# Side-chain swaps in a nanobody against an Amphi-Trp protein

The target is an Amphi-Trp domain-containing protein from Halobacteriales.

Target sequence: MSATESRHEVSDLVDSFVGLEIEDPLRVTVADVDIDCHVHDIDRTNDRFTILVKTFAGDYLRVETQWAGGWLDPQVDRLKPVAEERQPLGKLQDVKAV

Starting nanobody, numbered sequentially along the chain: QVQLVESGGGMVQPGGSLRLSCAASGFTFSNHLMSWVRRAPGKGPEWVSYIFALDGEADYADSVKGRFTISRDNAKNTLYLQMNSLKPEDTALYYCARWDFTTIKELTLIWGQGTQVTVSS

Predicted complex (target, then binder):
Amino acid sequence: MSATESRHEVSDLVDSFVGLEIEDPLRVTVADVDIDCHVHDIDRTNDRFTILVKTFAGDYLRVETQWAGGWLDPQVDRLKPVAEERQPLGKLQDVKAV
Amino acid sequence: QVQLVESGGGMVQPGGSLRLSCAASGFTFSNHLMSWVRRAPGKGPEWVSYIFALDGEADYADSVKGRFTISRDNAKNTLYLQMNSLKPEDTALYYCARWDFTTIKELTLIWGQGTQVTVSS
């Protein structure tokens, strides 16, 4: 399985979410770009984990994963000021406490 | 105290142009997603355009694409809307808006007083 060479397996990424709290600073990597931000909101259920982060530049990103027999690759969207619309940015590549 | 003060509205004939400005104060302007929203007579608010803080990427409602251009000057704490090829249906009160997501699903809007644009012959 070539995916075993990935530095950031899905379970490692989800583990990084578990300890996050509102206002924690973090660095999100998506589309090969590192983005500094802080946790703005967290919503978790038994089968869904979502965080909203505010980038230091002032935009909002949503990072979300779901349980479907295993955690799915977390996806990152940039929120738009239009109801229920988001700009997909791609898979979360990394998240680090900073 | 956050303030947004719109200006540049007026009466113009169809096909004319106007440039709206929004002077922002009381917050770090460069750190916020900004937008223009309009309210035509007897109608609810309609988003017109927005501009992201991170990279300046912008988008427009279909009804104004190709005619309107949003821009920002972070050094002057000012948001702009260049409106070309104006049509009577563009007649509205135009507001500058700061968008804050208070939760994953809840959006809060801070508006200015608006500037009136009237397109009529």
């Amino acid at each position: 399985m070539s995916a075993t060479e990935s530095r950031h397996e899905v379970s490692d990424l989800v583990d990084s979410f578990v300890g996050l709290e509102i206002e924690d600073p973090l660095r999100v990597t998506v589309a090969d770009v590192d983005i500094d931000c802080h946790v703005h909101d967290i919503d978790r259920t038994n089968d869904r984990f979502t965080i909203l982060v505010k980038t230091f530049a002032g935009d909002y990103l949503r990072v979300e994963t779901q349980w479907a027999g295993g955690w799915l690759d977390p996806q990152v969207d940039r929120l738009k000021p239009v109801a229920e619309e988001r700009q997909p940015l791609g898979k979360l590549q990394d998240v680090k406490a900073v | 105290q956050v303030q947004l003060v719109e200006s540049g509205g007026g009466m113009v004939q169809p096909g004319g142009s106007l440039r709206l400005s929004c002077a922002a104060s009381g917050f770090t302007f460069s750190n916020h997603l900004m937008s223009w929203v309009r309210r035509a007579p007897g109608k609810g608010p309609e988003w017109v355009s927005y501009i992201f803080a991170l990279d300046g990427e912008a988008d427009y409602a279909d009804s104004v694409k190709g005619r309107f251009t949003i821009s920002r000057d972070n050094a002057k704490n000012t948001l702009y809307l260049q409106m070309n090829s104006l049509k009577p249906e563009d007649t509205a009160l135009y507001y500058c808006a700061r968008w804050d997501f208070t939760t994953i699903k809840e959006l809060t809007l801070i508006w200015g007083q608006g500037t009136q644009v009237t397109v009529s012959s």

Every structure and outcome here comes from a predictive model, and no binding has been measured.

## Trial 1: p.Trp99Val/p.Thr102Val

In the binder's CDR3, Trp99 rests on target Pro81 and Thr102 grazes target His40. What happens when both become valine?

Prediction: The design ranks better and becomes the baseline, which carries forward until a trial outranks it. Val99 still meets Pro81, now joined by binder Leu107, while binder Ile104 loses target Asp41 and Asp43. A smaller residue at 99 may make room for Leu107, but neither swap is tested alone.

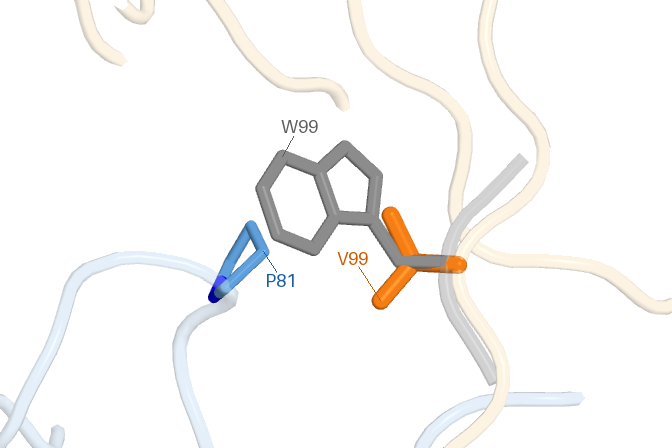
The p.Trp99Val swap beside target Pro81, with the old side chain gray, the new one orange and the target blue. In every panel, a dashed line is a polar contact in that particular model; the discussion ignores those that don't recur across predictions.

## Trial 2: p.Tyr50Arg/p.Phe101Val

Binder Tyr50, in CDR2, lies against target Lys80, Pro81 and Val82. Binder Phe101, in CDR3, contacts target Tyr60 and Leu79 and makes a backbone hydrogen bond to target His40. How do arginine and valine compare?

Prediction: Predicted affinity falls sharply, and the model cannot place the binder reliably. Losing both rings while adding positive charge near Lys80 is a plausible cause.

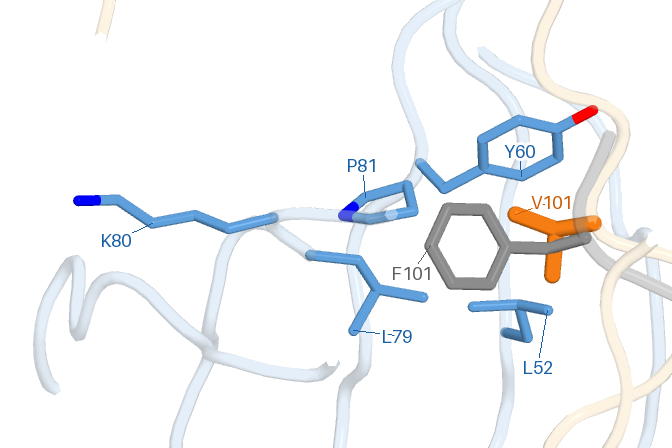
The p.Phe101Val swap with target Tyr60, Leu79 and Pro81.

## Trial 3: p.Val99Phe/p.Leu107Trp

CDR3 residues Val99 and Leu107 both touch target Pro81. What if both become aromatic?

Prediction: The pair is disfavored by the calculation. Phe99 keeps Pro81, but Trp107 has no stable target contact. Binder Phe101 gains target Leu52 and binder Ile104 regains target Asp41, without making up the difference. The rings may crowd the space around Pro81.

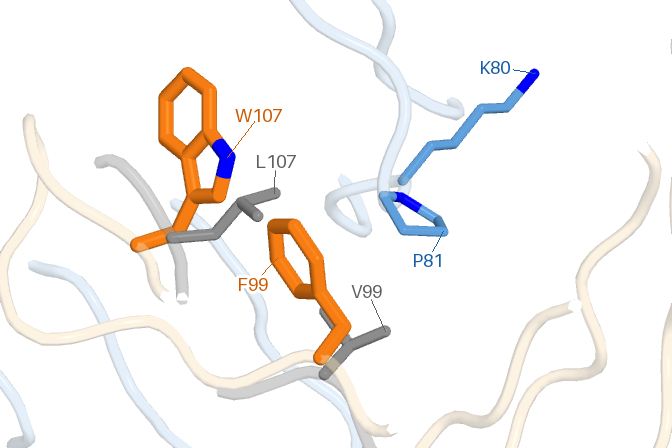
The p.Val99Phe/p.Leu107Trp swaps with target Lys80 and Pro81.

## Trial 4: p.Phe101Val

Binder Phe101 meets target His40, Tyr60 and Leu79. What does valine do here when binder Tyr50 stays?

Prediction: The variant is expected to be a weaker binder, though less severely so than in trial 2. Val101 keeps the same partners, including the backbone hydrogen bond, so no lost contact explains the drop. Valine probably covers less of this hydrophobic patch.

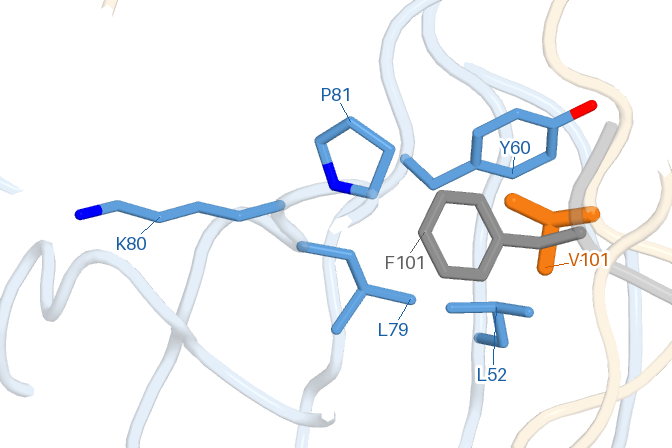
The p.Phe101Val swap among target Leu52, Tyr60 and Leu79.

## Trial 5: p.Leu33Asn/p.Val102Pro

Leu33 in CDR1 sits against target Pro81, and Val102 in CDR3 brushes target His40 and Asp41. What follows from asparagine and proline?

Prediction: The ranking is about level, so the baseline stays. Asn33 retains Pro81 and Pro102 remains peripheral. Binder Phe52 gains target Lys80 and Pro81, while binder Ala53 loses target Gly58 and Asp59. These shifts may offset each other.

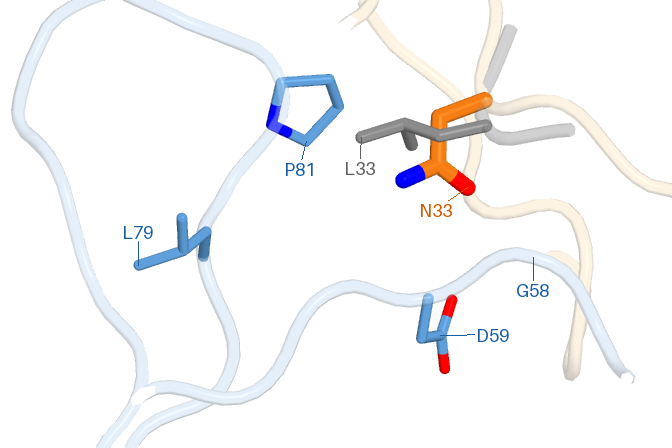
The p.Leu33Asn swap with target Gly58, Asp59 and Pro81.

## Trial 6: p.Asn31Ser/p.Ile104Pro

Asn31 in CDR1 skims the target around Ala57, while Ile104 in CDR3 lies on target strand residues Thr50, Leu52 and Arg62. How do serine and proline fare?

Prediction: Predicted affinity rises, and both swaps enter the baseline. Ser31 stays marginal. Pro104 keeps Leu52 and Arg62 and trades Thr50 for target Leu79, which binder Phe52 also reaches. This more hydrophobic contact may help, although the swaps' contributions cannot be separated.

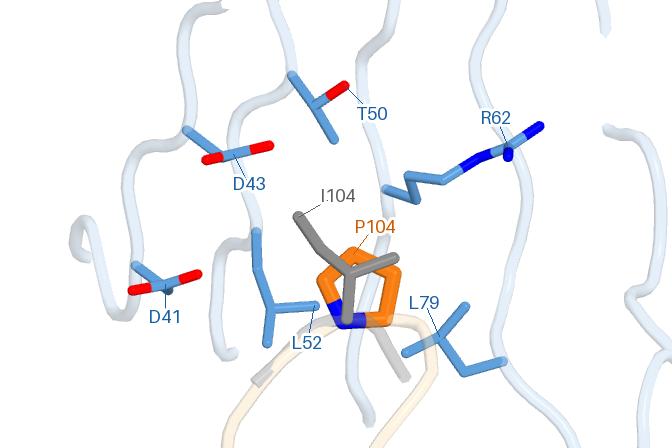
The p.Ile104Pro swap with target Thr50, Leu52, Arg62 and Leu79.

## Trial 7: p.Tyr50Thr/p.Phe101Ile

Binder Tyr50 covers the target's Lys80–Val82 loop, and binder Phe101 meets target His40, Tyr60 and Leu79. What is the effect of threonine and isoleucine?

Prediction: The design ranks far worse, with no dependable docked arrangement. These shorter, branched side chains probably cannot replace the broad faces of the rings.

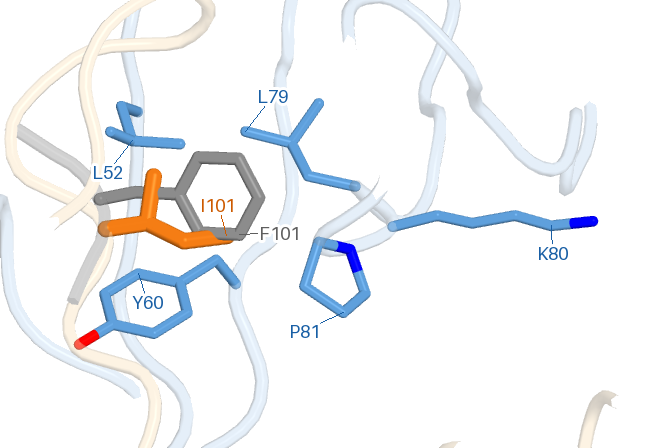
The p.Phe101Ile swap with target Tyr60, Leu79 and Pro81.

## Trial 8: p.Val99Trp/p.Phe101Tyr

Binder Val99 touches target Pro81, while binder Phe101 sets its ring against target Tyr60 and Leu79. What happens with tryptophan and tyrosine?

Prediction: The calculation strongly disfavors the pair and settles on no convincing complex. Renewed bulk at 99, a hydroxyl pushed into a hydrophobic patch at 101, or both could be responsible.

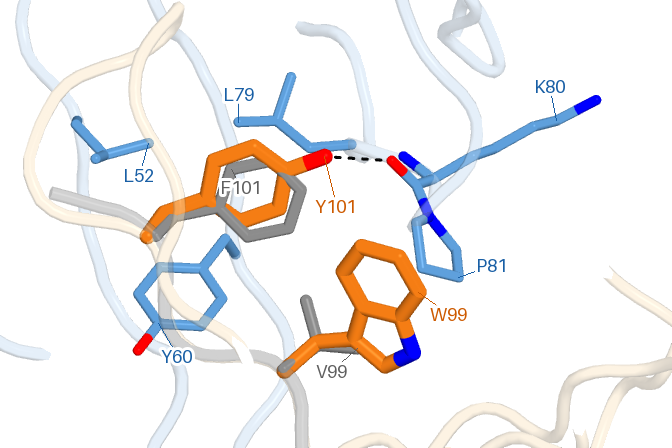
The p.Val99Trp/p.Phe101Tyr swaps with target Tyr60, Leu79 and Pro81.

## Trial 9: p.Ser31Thr/p.Val102Arg

Binder Ser31 lightly touches the target around Ala57, as binder Val102 does at target His40, Asp41 and Leu52. What do threonine and arginine change?

Prediction: Predicted affinity holds about steady, and neither swap is kept. Thr31 settles against Ala57, while Arg102 makes only glancing contact. Both positions appear to lie on a tolerant rim.

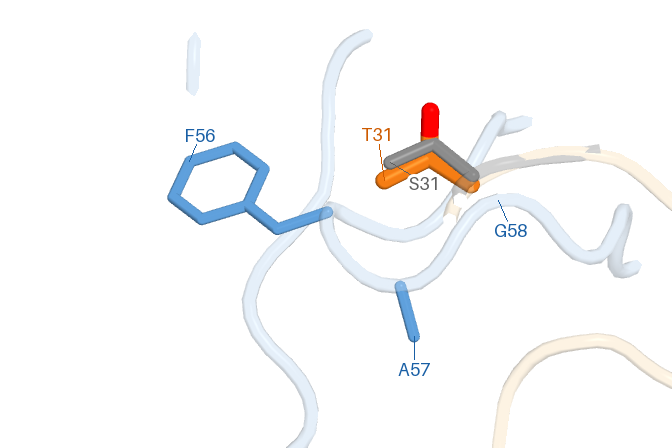
The p.Ser31Thr swap with target Phe56, Ala57 and Gly58.

## Trial 10: p.Leu54Phe/p.Glu57Asn

In CDR2, Leu54 touches target Ala57 and has a backbone hydrogen bond to target Asp59. Binder Glu57 forms a salt bridge with target Arg78 and a hydrogen bond with target Gln87. How do phenylalanine and asparagine compare?

Prediction: The variant ranks worse. Phe54 keeps only Ala57, Asn57 scarcely reaches Arg78, and binder Ala53 also loses its backbone bond to target Asp59. The thinner polar network is a likely cause, with either swap possibly contributing.

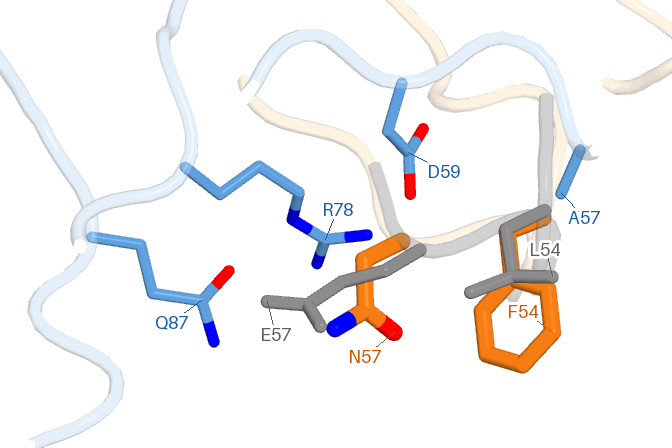
The p.Leu54Phe/p.Glu57Asn swaps with target Ala57, Asp59, Arg78 and Gln87.

## Trial 11: p.Leu54Ser

Binder Leu54 leans on target Ala57, with a backbone hydrogen bond to target Asp59. What does serine do in its place?

Prediction: This design is expected to be a stronger binder and becomes the baseline. Ser54 keeps Ala57 and hydrogen-bonds to target Asp59 and Arg78. Binder His32 gains a hydrogen bond to target Lys54, and binder Phe52 trades target Asp59 and Leu79 for Lys80. A small hydroxyl side chain probably suits this charged patch better than leucine.

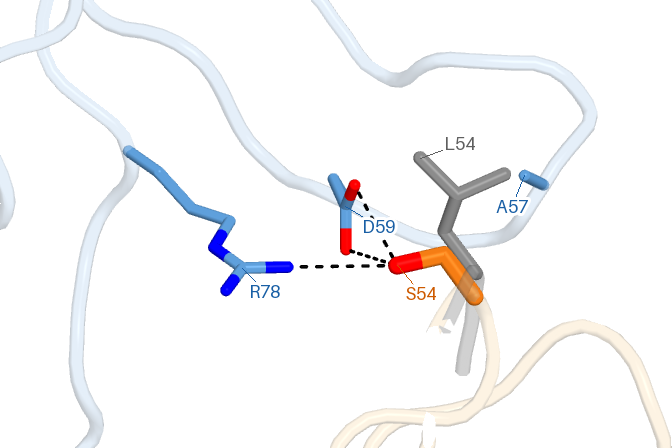
The p.Leu54Ser swap with target Ala57, Asp59 and Arg78.

## Trial 12: p.Ser54Val/p.Asp55Trp

Binder Ser54 hydrogen-bonds to target Asp59 and Arg78, and its CDR2 neighbor Asp55 forms a salt bridge with that arginine. What if they become valine and tryptophan?

Prediction: Predicted affinity falls steeply. Val54 touches target Ala57 without the hydrogen bonds, and Trp55 merely brushes the charged pair. Hydrophobic replacements likely leave those target charges short of partners.

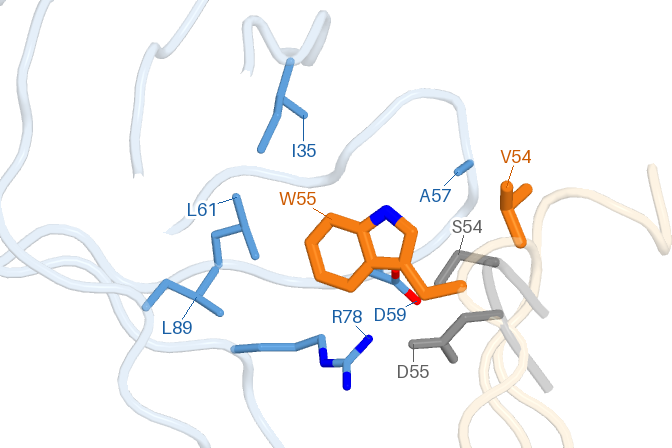
The p.Ser54Val/p.Asp55Trp swaps with target Ala57, Asp59 and Arg78.

## Trial 13: p.Glu57Ser

Binder Glu57 pairs its charge with target Arg78. How does serine fare?

Prediction: The design ranks about the same, and Glu57 stays. Ser57 replaces the salt bridge with a hydrogen bond to Arg78. A neutral partner may suffice while binder Asp55 supplies the negative charge.

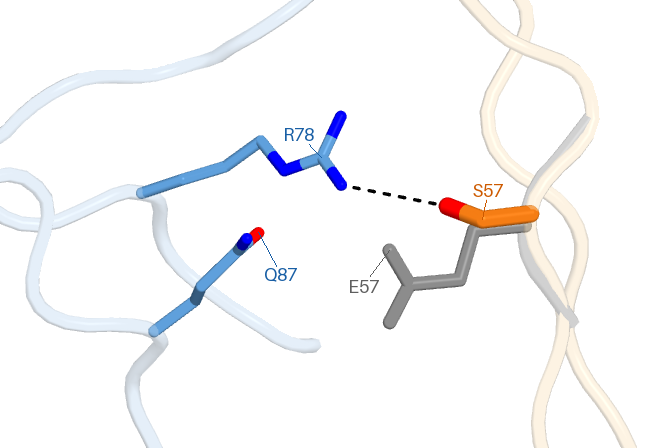
The p.Glu57Ser swap with target Arg78 and Gln87.

## Trial 14: p.Phe52Leu

Phe52 in CDR2 lies against target Arg78 and Lys80. What happens with leucine?

Prediction: A much weaker binder is expected. Leu52 keeps Arg78 but loses Lys80, and binder Val99 loses target Pro81. A new salt bridge from binder Glu57 to Lys80 does not compensate. The flat ring probably spans these long side chains better than leucine can.

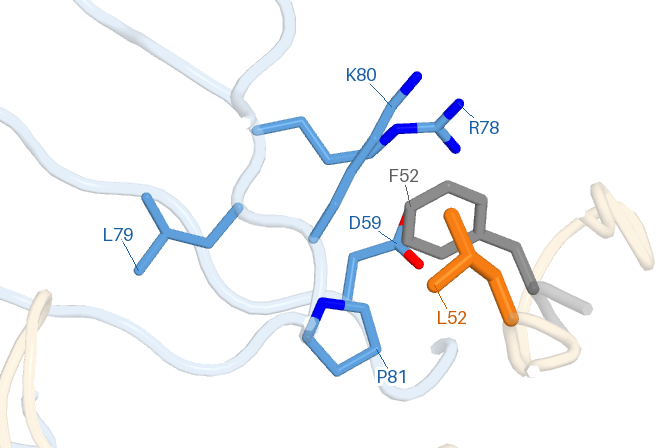
The p.Phe52Leu swap with target Arg78, Lys80 and Pro81.

## Trial 15: p.Pro104Tyr

Binder Pro104 contacts target Leu52, Arg62 and Leu79. What does tyrosine do here?

Prediction: The calculation has no clear preference, so Pro104 remains. Tyr104 keeps Arg62, exchanges the leucines for target Asp43 and Thr50, and hydrogen-bonds to target Arg48. This surface seems to offer alternative contacts of similar value.

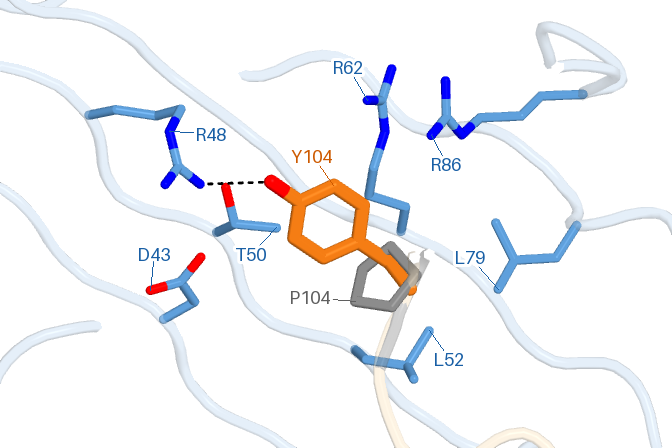
The p.Pro104Tyr swap with target Asp43, Arg48, Thr50 and Arg62.

## Trial 16: p.Tyr50Glu

Binder Tyr50 stretches across target Lys80, Pro81 and Val82. How does glutamate compare?

Prediction: The swap is heavily disfavored by the calculation. Glu50 retains only Pro81, and although binder Asp59 gains a salt bridge to Lys80, Glu50 forms none. Broad coverage of the loop appears to matter more than an opposite charge.

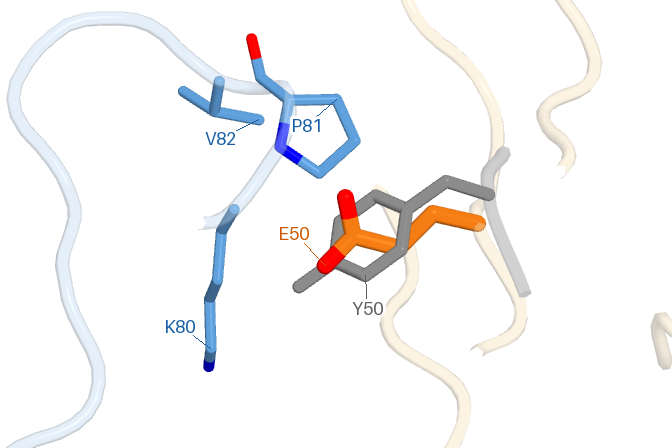
The p.Tyr50Glu swap with target Lys80, Pro81 and Val82.

## Trial 17: p.Leu33His/p.Phe52Tyr

Binder Leu33 touches target Pro81, and binder Phe52 meets target Arg78 and Lys80. What follows from histidine and tyrosine?

Prediction: The design ranks far worse. His33 adds contact with target Asp59 and a hydrogen bond to the backbone of target Gly58, and Tyr52 adds Pro81. However, binder Tyr50 loses Lys80, and binder Leu107 moves from Pro81 to target Val82. The larger residues may displace their neighbors, but the contacts do not clearly explain so large a drop.

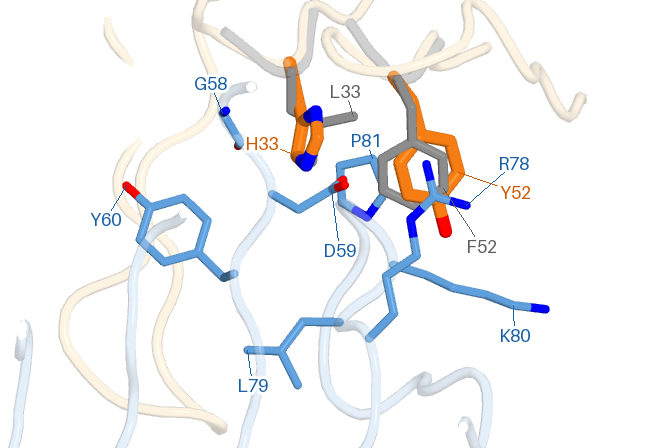
The p.Leu33His/p.Phe52Tyr swaps with target Gly58, Asp59, Arg78, Lys80 and Pro81.

## Trial 18: p.Leu107Met

Leu107 in CDR3 rests against target Pro81. What is the effect of methionine?

Prediction: Predicted affinity is essentially unchanged, and the baseline stands. Met107 keeps Pro81, though binder Phe52 loses target Lys80. A flexible hydrophobic residue of similar size seems to serve equally well.

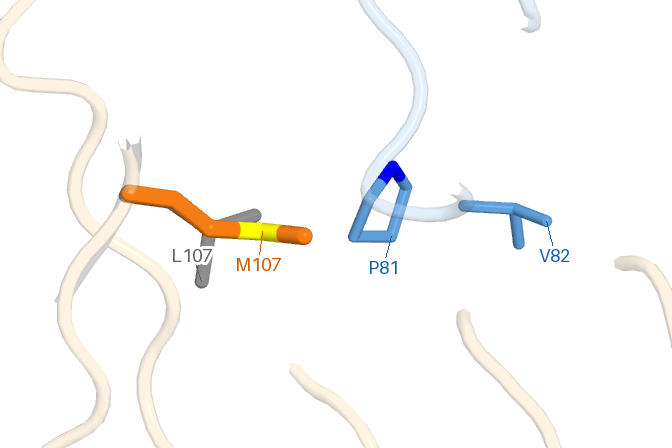
The p.Leu107Met swap with target Pro81 and Val82.

## The design with p.Asn31Ser/p.Leu54Ser/p.Trp99Val/p.Thr102Val/p.Ile104Pro

The best design overall is the baseline from trial 11, which also carries the swaps from trials 1 and 6. It ranks far better than the start, and its interface is predicted with moderate confidence.

Final sequence: QVQLVESGGGMVQPGGSLRLSCAASGFTFSSHLMSWVRRAPGKGPEWVSYIFASDGEADYADSVKGRFTISRDNAKNTLYLQMNSLKPEDTALYYCARVDFVTPKELTLIWGQGTQVTVSS

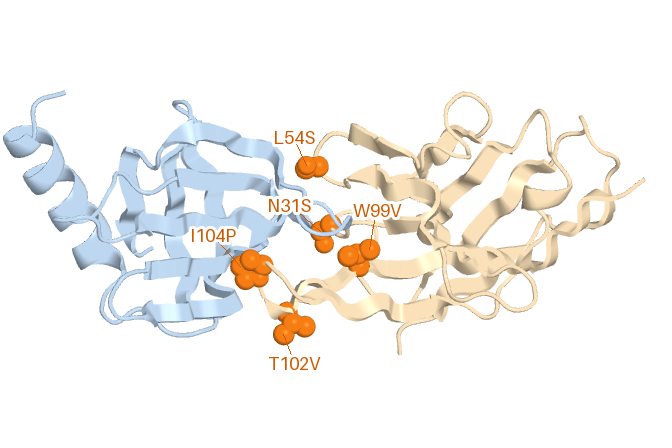
The whole final complex, with the target pale blue, the binder pale orange and side chains that differ from the start as orange spheres.

The predictions favor a binder that surrounds the target's Arg78–Val82 stretch and nearby Tyr60 with aromatic rings. Binder Tyr50, Phe52 and Phe101 carry this interface, and a nonaromatic swap at any one lowers predicted affinity. Moderately sized aliphatic residues at binder positions 33, 99 and 107 complete the enclosure of target Pro81, while framework Trp47 meets target Val82.

Facing target Asp59 and Arg78, the predictions favor polar binder residues: serine at 54, aspartate at 55, and glutamate or serine at 57. Binder positions 31, 102 and 104 allow more variety.

The calculations argue against removing the key rings or making binder positions 54 and 55 both hydrophobic. They also discourage extra bulk around target Pro81 and tyrosine at binder positions 52 or 101, although that evidence comes only from paired swaps.